# Fitting a nanobody to a DUF3630 protein

The target is a DUF3630 domain-containing protein from Pseudoalteromonas, possibly just one domain of it. Its binding site spans strands and neighbouring loops, mixing aromatic side chains with polar and acidic ones.

Target sequence: MKFNHIYQDVIVNEVKLKRAGSEFQVFVTFQTQSETLHVVLNGVREIDNISDLLEAKQLWLEYSESDQAEYGKFTLGISHESYTEICFDSLG

Starting nanobody: QVQLVESGGGMVQPGGSLRLSCAASGFILYGSSMHWVRRAPGKGPEWVSTILRYVTATSYADSVEGRFTISRDNAKNTLYLQMNSLKPEDTALYYCAKRDEDTGRPGLAYWGQGTQVTVSS

Computed backbone of the complex, before any changes:
């Protein structure tokens, strides 16, 4: 999955959650018009908005270099009818 | 200190155009992903558009795609929303907003005061 790129018109086929201590791994399988992508988000701490991921129409990845990123340095941006995000520590 | 100030709202007839501005201070706009959000009377906030930091990648709500364009002028540290083919359902208070990238805290942490757009015949 590319950084600084918005995947348009996606269909999220599967989201799996696995507990890893006090955090979660989130496994996402989604389709674009031309390919199927598999992404693993490690170190997810807040899972309240995981259901929005299943209804996503656009997805994008961002990375922060800030030493103060206490929720993880990675963000998965999610949009359909509303905007939300999932913060995490690393890609699998 | 982060400050966002929206302007450019007003009254316009259906089919008209407006350009909203969001003047940013206390941070470099180029280094922050920016969002437009609107709040119609009696409704909660509705996301409108996003522009990613460092690049020109943009995303739009279905209800505005093809009619609205988000952009920024890095030299002026200003975000824009060009709104064309306006409809009565676009009537709302429009805000620019951003995440707190320093802490990474989820959600939009910084908001302007908003600028009113009214589309009426």
């Amino acid at each position: 999955m590319k950084f600084n790129h918005i995947y348009q018109d996606v269909i999220v086929n599967e989201v799996k959650l696995k507990r890893a201590g006090s955090e979660f791994q989130v496994f996402v399988t989604f389709q674009t018009q031309s390919e199927t992508l598999h992404v693993v988000l490690n170190g997810v701490r807040e899972i309240d908005n995981i259901s929005d991921l299943l209804e996503a129409k656009q997805l994008w990845l961002e990375y922060s270099e800030s030493d103060q990123a206490e929720y993880g340095k990675f963000t998965l941006g999610i949009s359909h009818e509303s905007y939300t995000e999932i913060c995490f520590d690393s890609l699998g | 200190q982060v400050q966002l100030v929206e302007s450019g709202g007003g009254m316009v007839q259906p089919g008209g155009s407006l350009r909203l501005s969001c003047a940013a201070s206390g941070f470099i706009l180029y280094g922050s992903s920016m969002h437009w959000v609107r709040r119609a009377p009696g409704k909660g906030p509705e996301w409108v558009s996003t522009i990613l930091r460092y690049v020109t990648a943009t995303s739009y709500a279905d209800s505005v795609e093809g009619r609205f364009t988000i952009s920024r002028d890095n030299a002026k540290n200003t975000l824009y929303l060009q709104m064309n083919s306006l409809k009565p359902e676009d009537t709302a208070l429009y805000y620019c907003a951003k995440r707190d990238e320093d802490t990474g805290r989820p959600g939009l942490a910084y908001w302007g005061q908003g600028t009113q757009v009214t589309v009426s015949s």

Every structure and binding change here is computed by a predictive model, not measured. Numbering runs sequentially along each chain rather than by an antibody scheme. Each round alters the incumbent, the best design so far, and residues belong to the binder unless marked as the target's.

## CDR2 and the surface around target W60

Round 1. Is the variant with L52V, R53K, V55T and A109S predicted to improve on the starting design?

Result: Yes, an improvement, and it becomes the incumbent. The shorter V52 keeps target I6 and W60 but loses target N4 and E62. K53 retains the hydrogen bond to the target's Y63 backbone without arginine's salt bridge to target E62. T55 still meets target N4, and position 109 stays off the interface. Elsewhere, T50, S59 and E65 gain contacts with target W60, Q58 and K57, respectively. CDR2 may be settling closer, though no single substitution can take the credit.

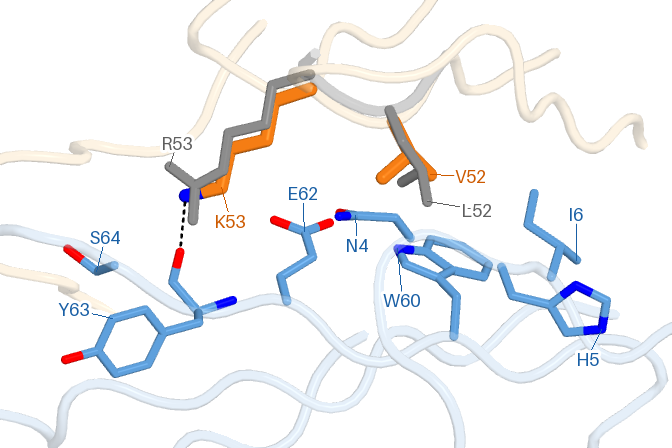
L52V and R53K near target I6, W60, E62 and Y63, with old side chains gray, new ones orange and target residues blue. Here and below, any dashes link polar atoms that lie close in one sampled model; the description keeps to bonds found in a majority of the models.

Round 2. Do V52Y and A57M leave the predicted affinity intact?

Result: No, it drops sharply. V52 and A57 both rest against target I6, and with these larger replacements the model finds no reliable binding arrangement. Crowding is a plausible cause.

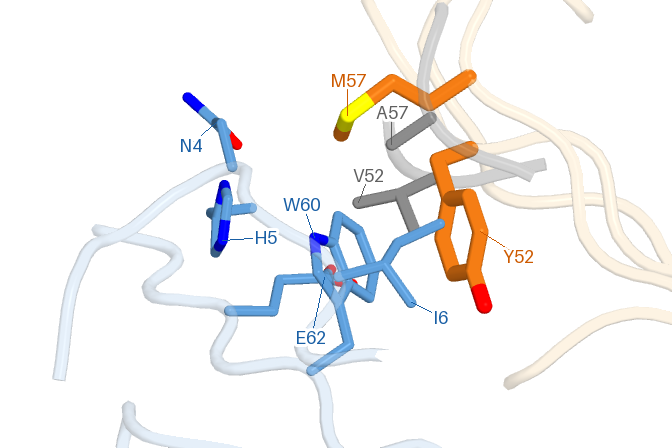
V52Y and A57M near target N4, I6 and W60.

## The CDR loops and the target's polar edge

Round 3. With G31D and D102E, would you expect a stronger or weaker binder?

Result: Stronger, by prediction, and both substitutions carry forward. Position 31 has no lasting target contact before or after. Position 102 bonds to target S66 through its backbone, which either acidic residue can do. These contacts do not explain the gain.

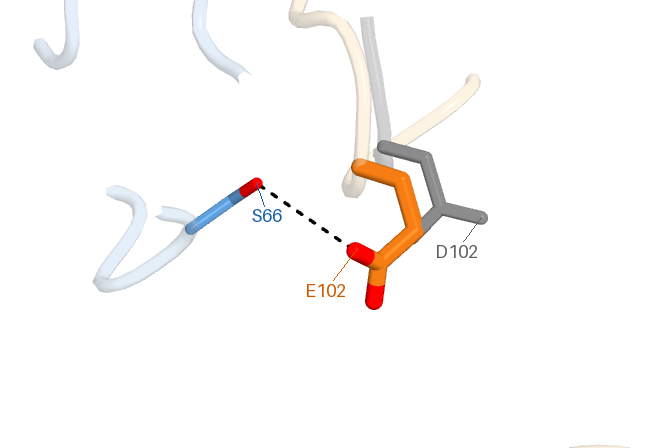
D102E beside target S66.

Round 4. Should the combination of K53I, A57V, E101H and P106H be avoided?

Result: Yes, predicted binding falls steeply, and the complex cannot be modelled with confidence. In the incumbent, K53 bonds to the target's Y63 backbone, A57 touches target I6, E101 bonds to target S64 and P106 lies against target Y71. Isoleucine cannot donate a side-chain hydrogen bond as lysine can, but any of these changes could be responsible.

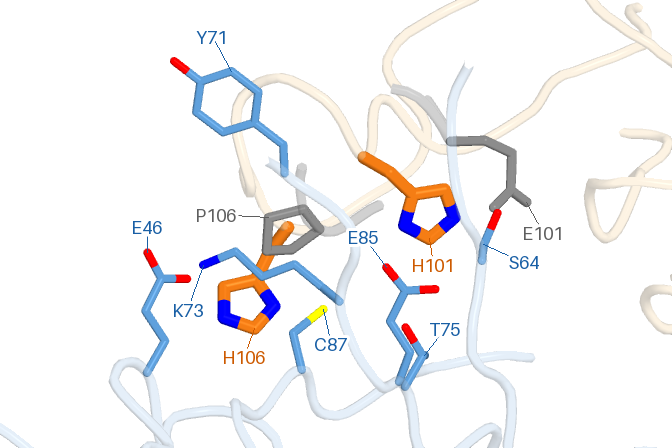
E101H and P106H near target S64, Y71 and E85.

Round 5. Do E102Y and P106H raise, lower or preserve binding?

Result: They lower it in the model. Y102 keeps the backbone bond to target S66 and adds contact with target Q68. H106 trades proline's contact with target Y71 for target E46 and E85, hydrogen-bonding to the former. Proline's rigid ring against tyrosine may be worth more than these additions, although the pair leaves that unresolved.

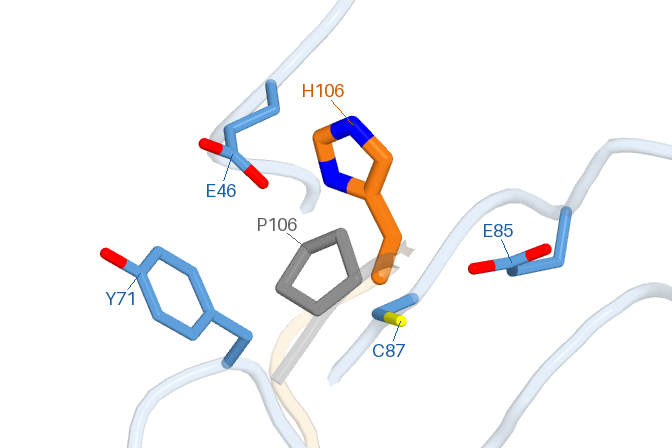
P106H among target E46, Y71, E85 and C87.

## Packing around target I6, W60 and Y83

Round 6. How would V52M, A57L, R105I and L108V change the interaction?

Result: They are predicted to weaken it. M52 exchanges target I6 for target N4, while L57 spreads across target N4, H5 and I6. I105 still meets target Y71, but V108 loses target Y83. The hydrogen bonds from T58 to target Q8 and from R99 to target T75 also disappear, suggesting a wider shift in fit.

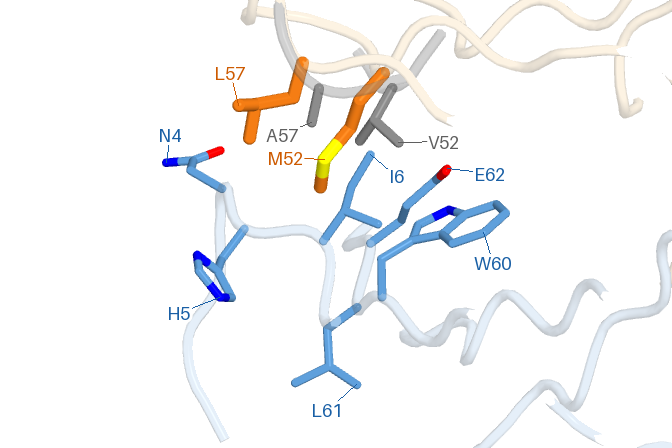
V52M and A57L near target N4, H5, I6 and W60.

Round 7. Is S59I predicted to be an improvement on the incumbent?

Result: No, a step backward. Serine touches target Q58, and isoleucine reaches target I6 and W60 as well. However, T50 loses its own contact with that tryptophan, and T58 loses its backbone bond to target Q8. The added bulk seems to gain packing at its neighbours' expense.

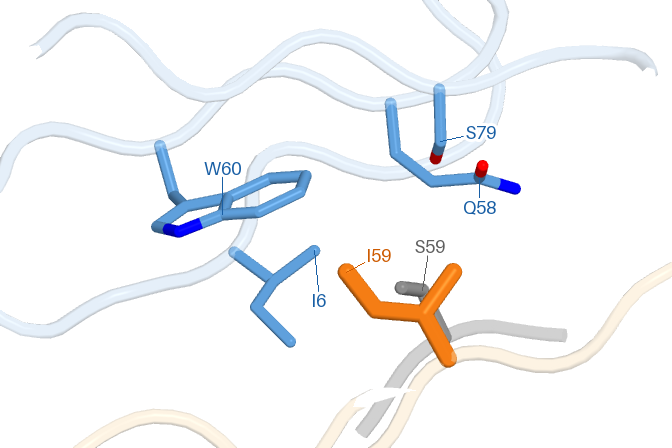
S59I among target I6, Q58, W60 and S79.

Round 8. Does L108I leave the modelled affinity intact?

Result: No, it falls a long way. Leucine rests against target Y83, whereas isoleucine makes no stable target contact, and T58 and S59 lose contacts too. The two side chains are the same size, but isoleucine branches nearer the backbone, so shape probably matters here.

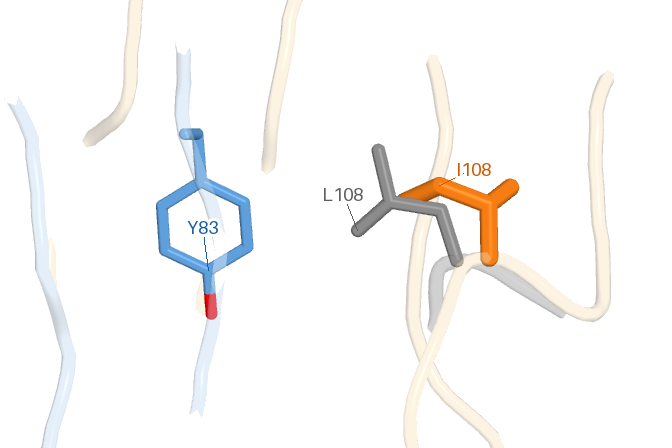
L108I beside target Y83.

## CDR1 and CDR2 around target E62

Round 9. Would D31Y, K53R, T56D and D102E make a stronger or weaker binder?

Result: Neither; predicted binding is comparable, and the incumbent stays. Positions 31 and 56 remain without steady partners, and D102 keeps the backbone bond to target S66. R53 only grazes target E62, Y63 and S64, so lysine's hydrogen bond may be dispensable in this combination.

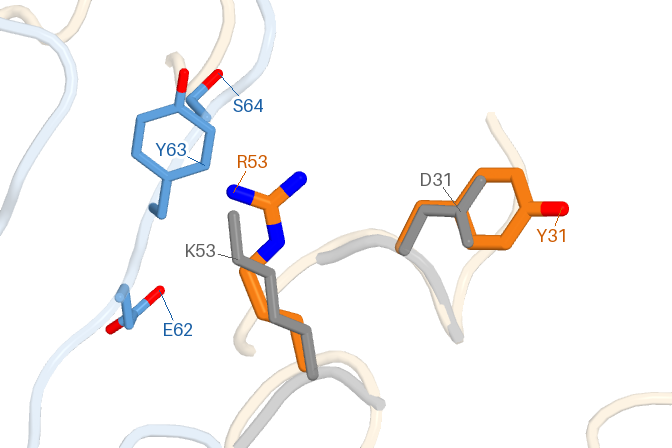
K53R and D31Y, shown with target E62, Y63 and S64.

Round 10. Should the pair H35R and Y54M be avoided?

Result: Yes, computed binding drops heavily, with no dependable placement of the nanobody. H35 originally sits against target Y83, while Y54 only brushes target N4. A long, charged arginine at the more engaged position is the likelier culprit, though it is not tested alone.

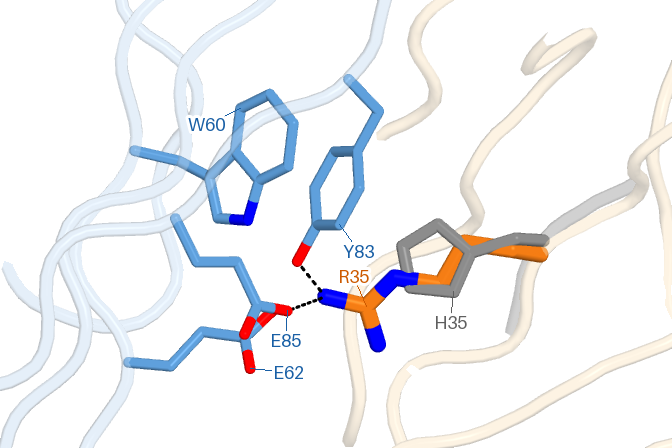
H35R near target W60, E62, Y83 and E85.

## CDR2 and the target's N-terminal loop

Round 11. Does V52Y alone raise, lower or preserve binding?

Result: It greatly lowers predicted binding, leaving no convincing complex. Tyrosine is therefore enough to cause a loss like that in round 2, without A57M. The space valine fills against target I6 and W60 appears too tight for an aromatic ring.

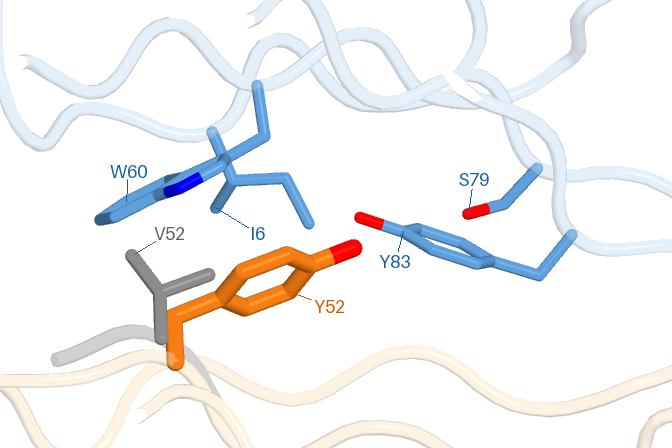
V52Y near target I6, W60, S79 and Y83.

Round 12. How would A57D change the interaction with the target?

Result: It is predicted to strengthen it greatly, giving a new incumbent. Aspartate keeps alanine's contact with target I6 and adds a hydrogen bond to that residue's backbone, while V52 gains contact with target N4. A carboxylate is a good acceptor for a backbone NH, which may anchor this loop. The methionine, valine and leucine tried here earlier offer no comparable acceptor.

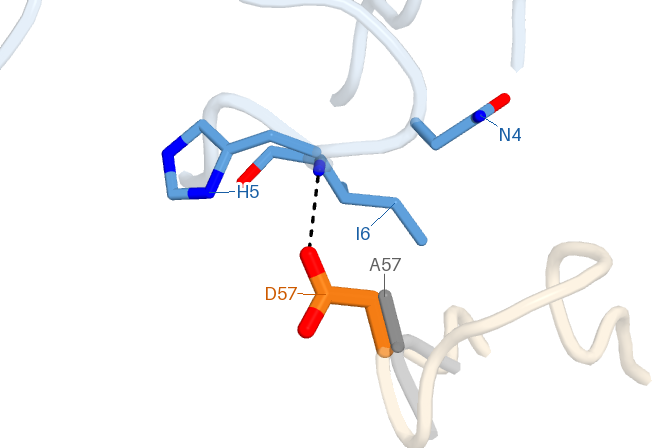
A57D beside target N4, H5 and I6.

## CDR3 and the surface from target E62 to E85

Round 13. Is L108V predicted to improve on the incumbent?

Result: No, a large step backward. Valine loses the contact with target Y83, as it does in round 6, but here it is the only substitution. Together with the isoleucine result, this suggests that reaching the ring takes leucine's more distant branch point.

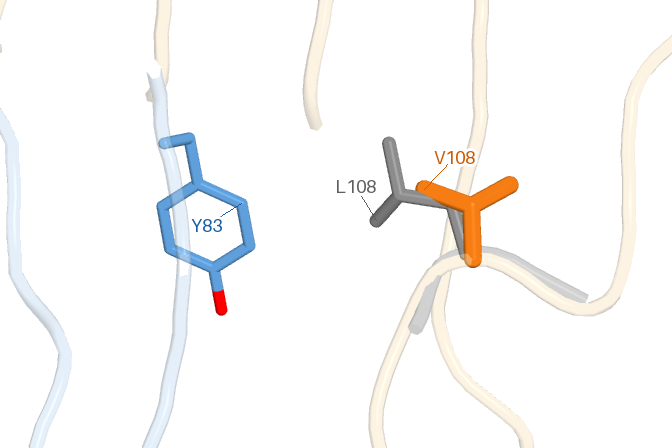
L108V beside target Y83.

Round 14. Do T58S and R99K leave the expected affinity intact?

Result: No, it drops. S58 keeps the backbone bond to target Q8. K99 stays against target E85 and adds a salt bridge to it, and D57 gains a hydrogen bond to target H5. These apparently helpful contacts leave the decline unexplained.

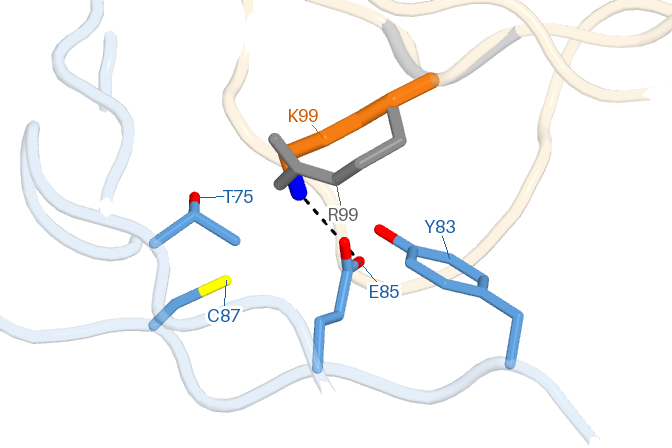
R99K among target T75, Y83, E85 and C87.

Round 15. With S33N, V52A, E101K and G104Y, would you call the binder stronger or weaker?

Result: Much weaker by prediction, with no trustworthy bound structure. In the incumbent, S33 bonds to target E62, V52 meets target N4, I6 and W60, and G104 skims target Y71 and C87. E101 bonds to target S64 but lies near the like-charged target E62. Any relief from reversing that charge may be outweighed by lost packing at 52 or added bulk at 33 and 104.

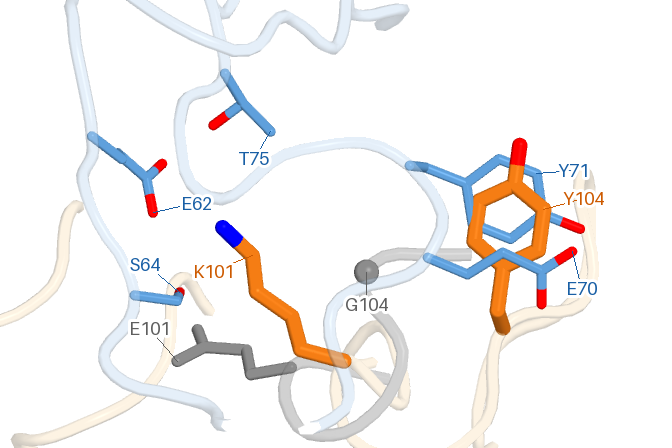
E101K and G104Y overlaid on the incumbent's pose, near target E62, S64, E70 and Y71.

Round 16. Should T103L be avoided?

Result: Not necessarily; it is predicted to be about neutral, and the incumbent stays. Position 103 bonds to target E70 backbone to backbone with either residue, which probably explains the tolerance.

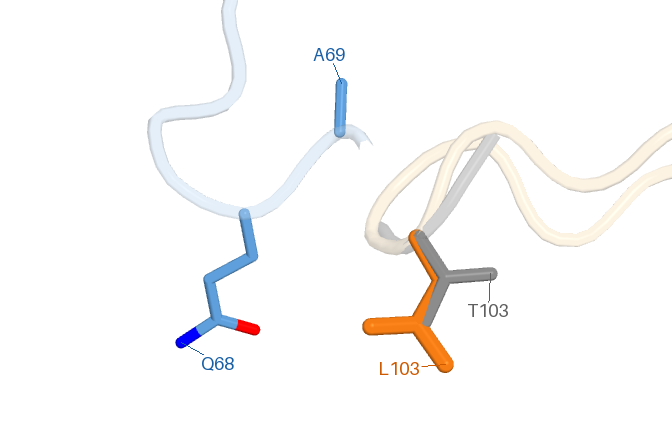
T103L near target Q68 and A69.

## The whole interface

The best design comes from round 12 and carries G31D, L52V, R53K, V55T, A57D, D102E and A109S. It is predicted to bind far better than the start, with a confidently modelled interface.

Final sequence: QVQLVESGGGMVQPGGSLRLSCAASGFILYDSSMHWVRRAPGKGPEWVSTIVKYTTDTSYADSVEGRFTISRDNAKNTLYLQMNSLKPEDTALYYCAKRDEETGRPGLSYWGQGTQVTVSS

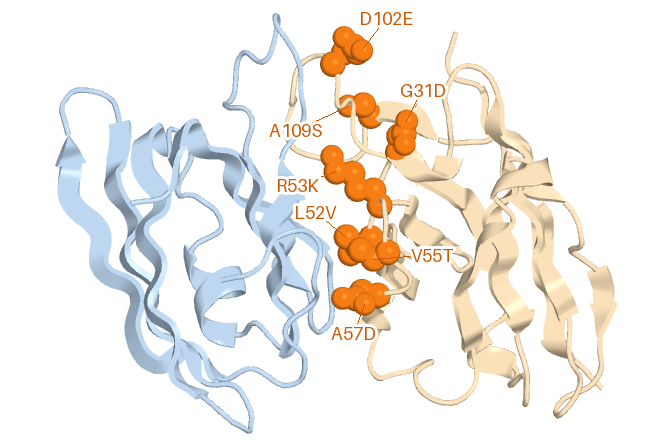
The final complex, with the target pale blue, the binder pale orange and side chains that differ from the start as orange spheres.

In CDR2, the predictions favor aspartate at 57 for the target's I6 backbone, a compact hydrophobic residue such as valine at 52 against target I6 and W60, and a small serine at 59. At target Y83 they favor leucine at 108, alongside H35 and W47. The preferred design also keeps R105 and P106 on target Y71, R99 on target E85, S33 and K53 by target E62, and the acidic D62 and E65 paired with target K57.

Positions 102 and 103 bond through their backbones and appear more forgiving. The clearest things to avoid are tyrosine at 52, isoleucine at 59, and isoleucine or valine at 108. Across this site, the predictions favor side chains that fit without displacing their neighbours over those that merely add contacts.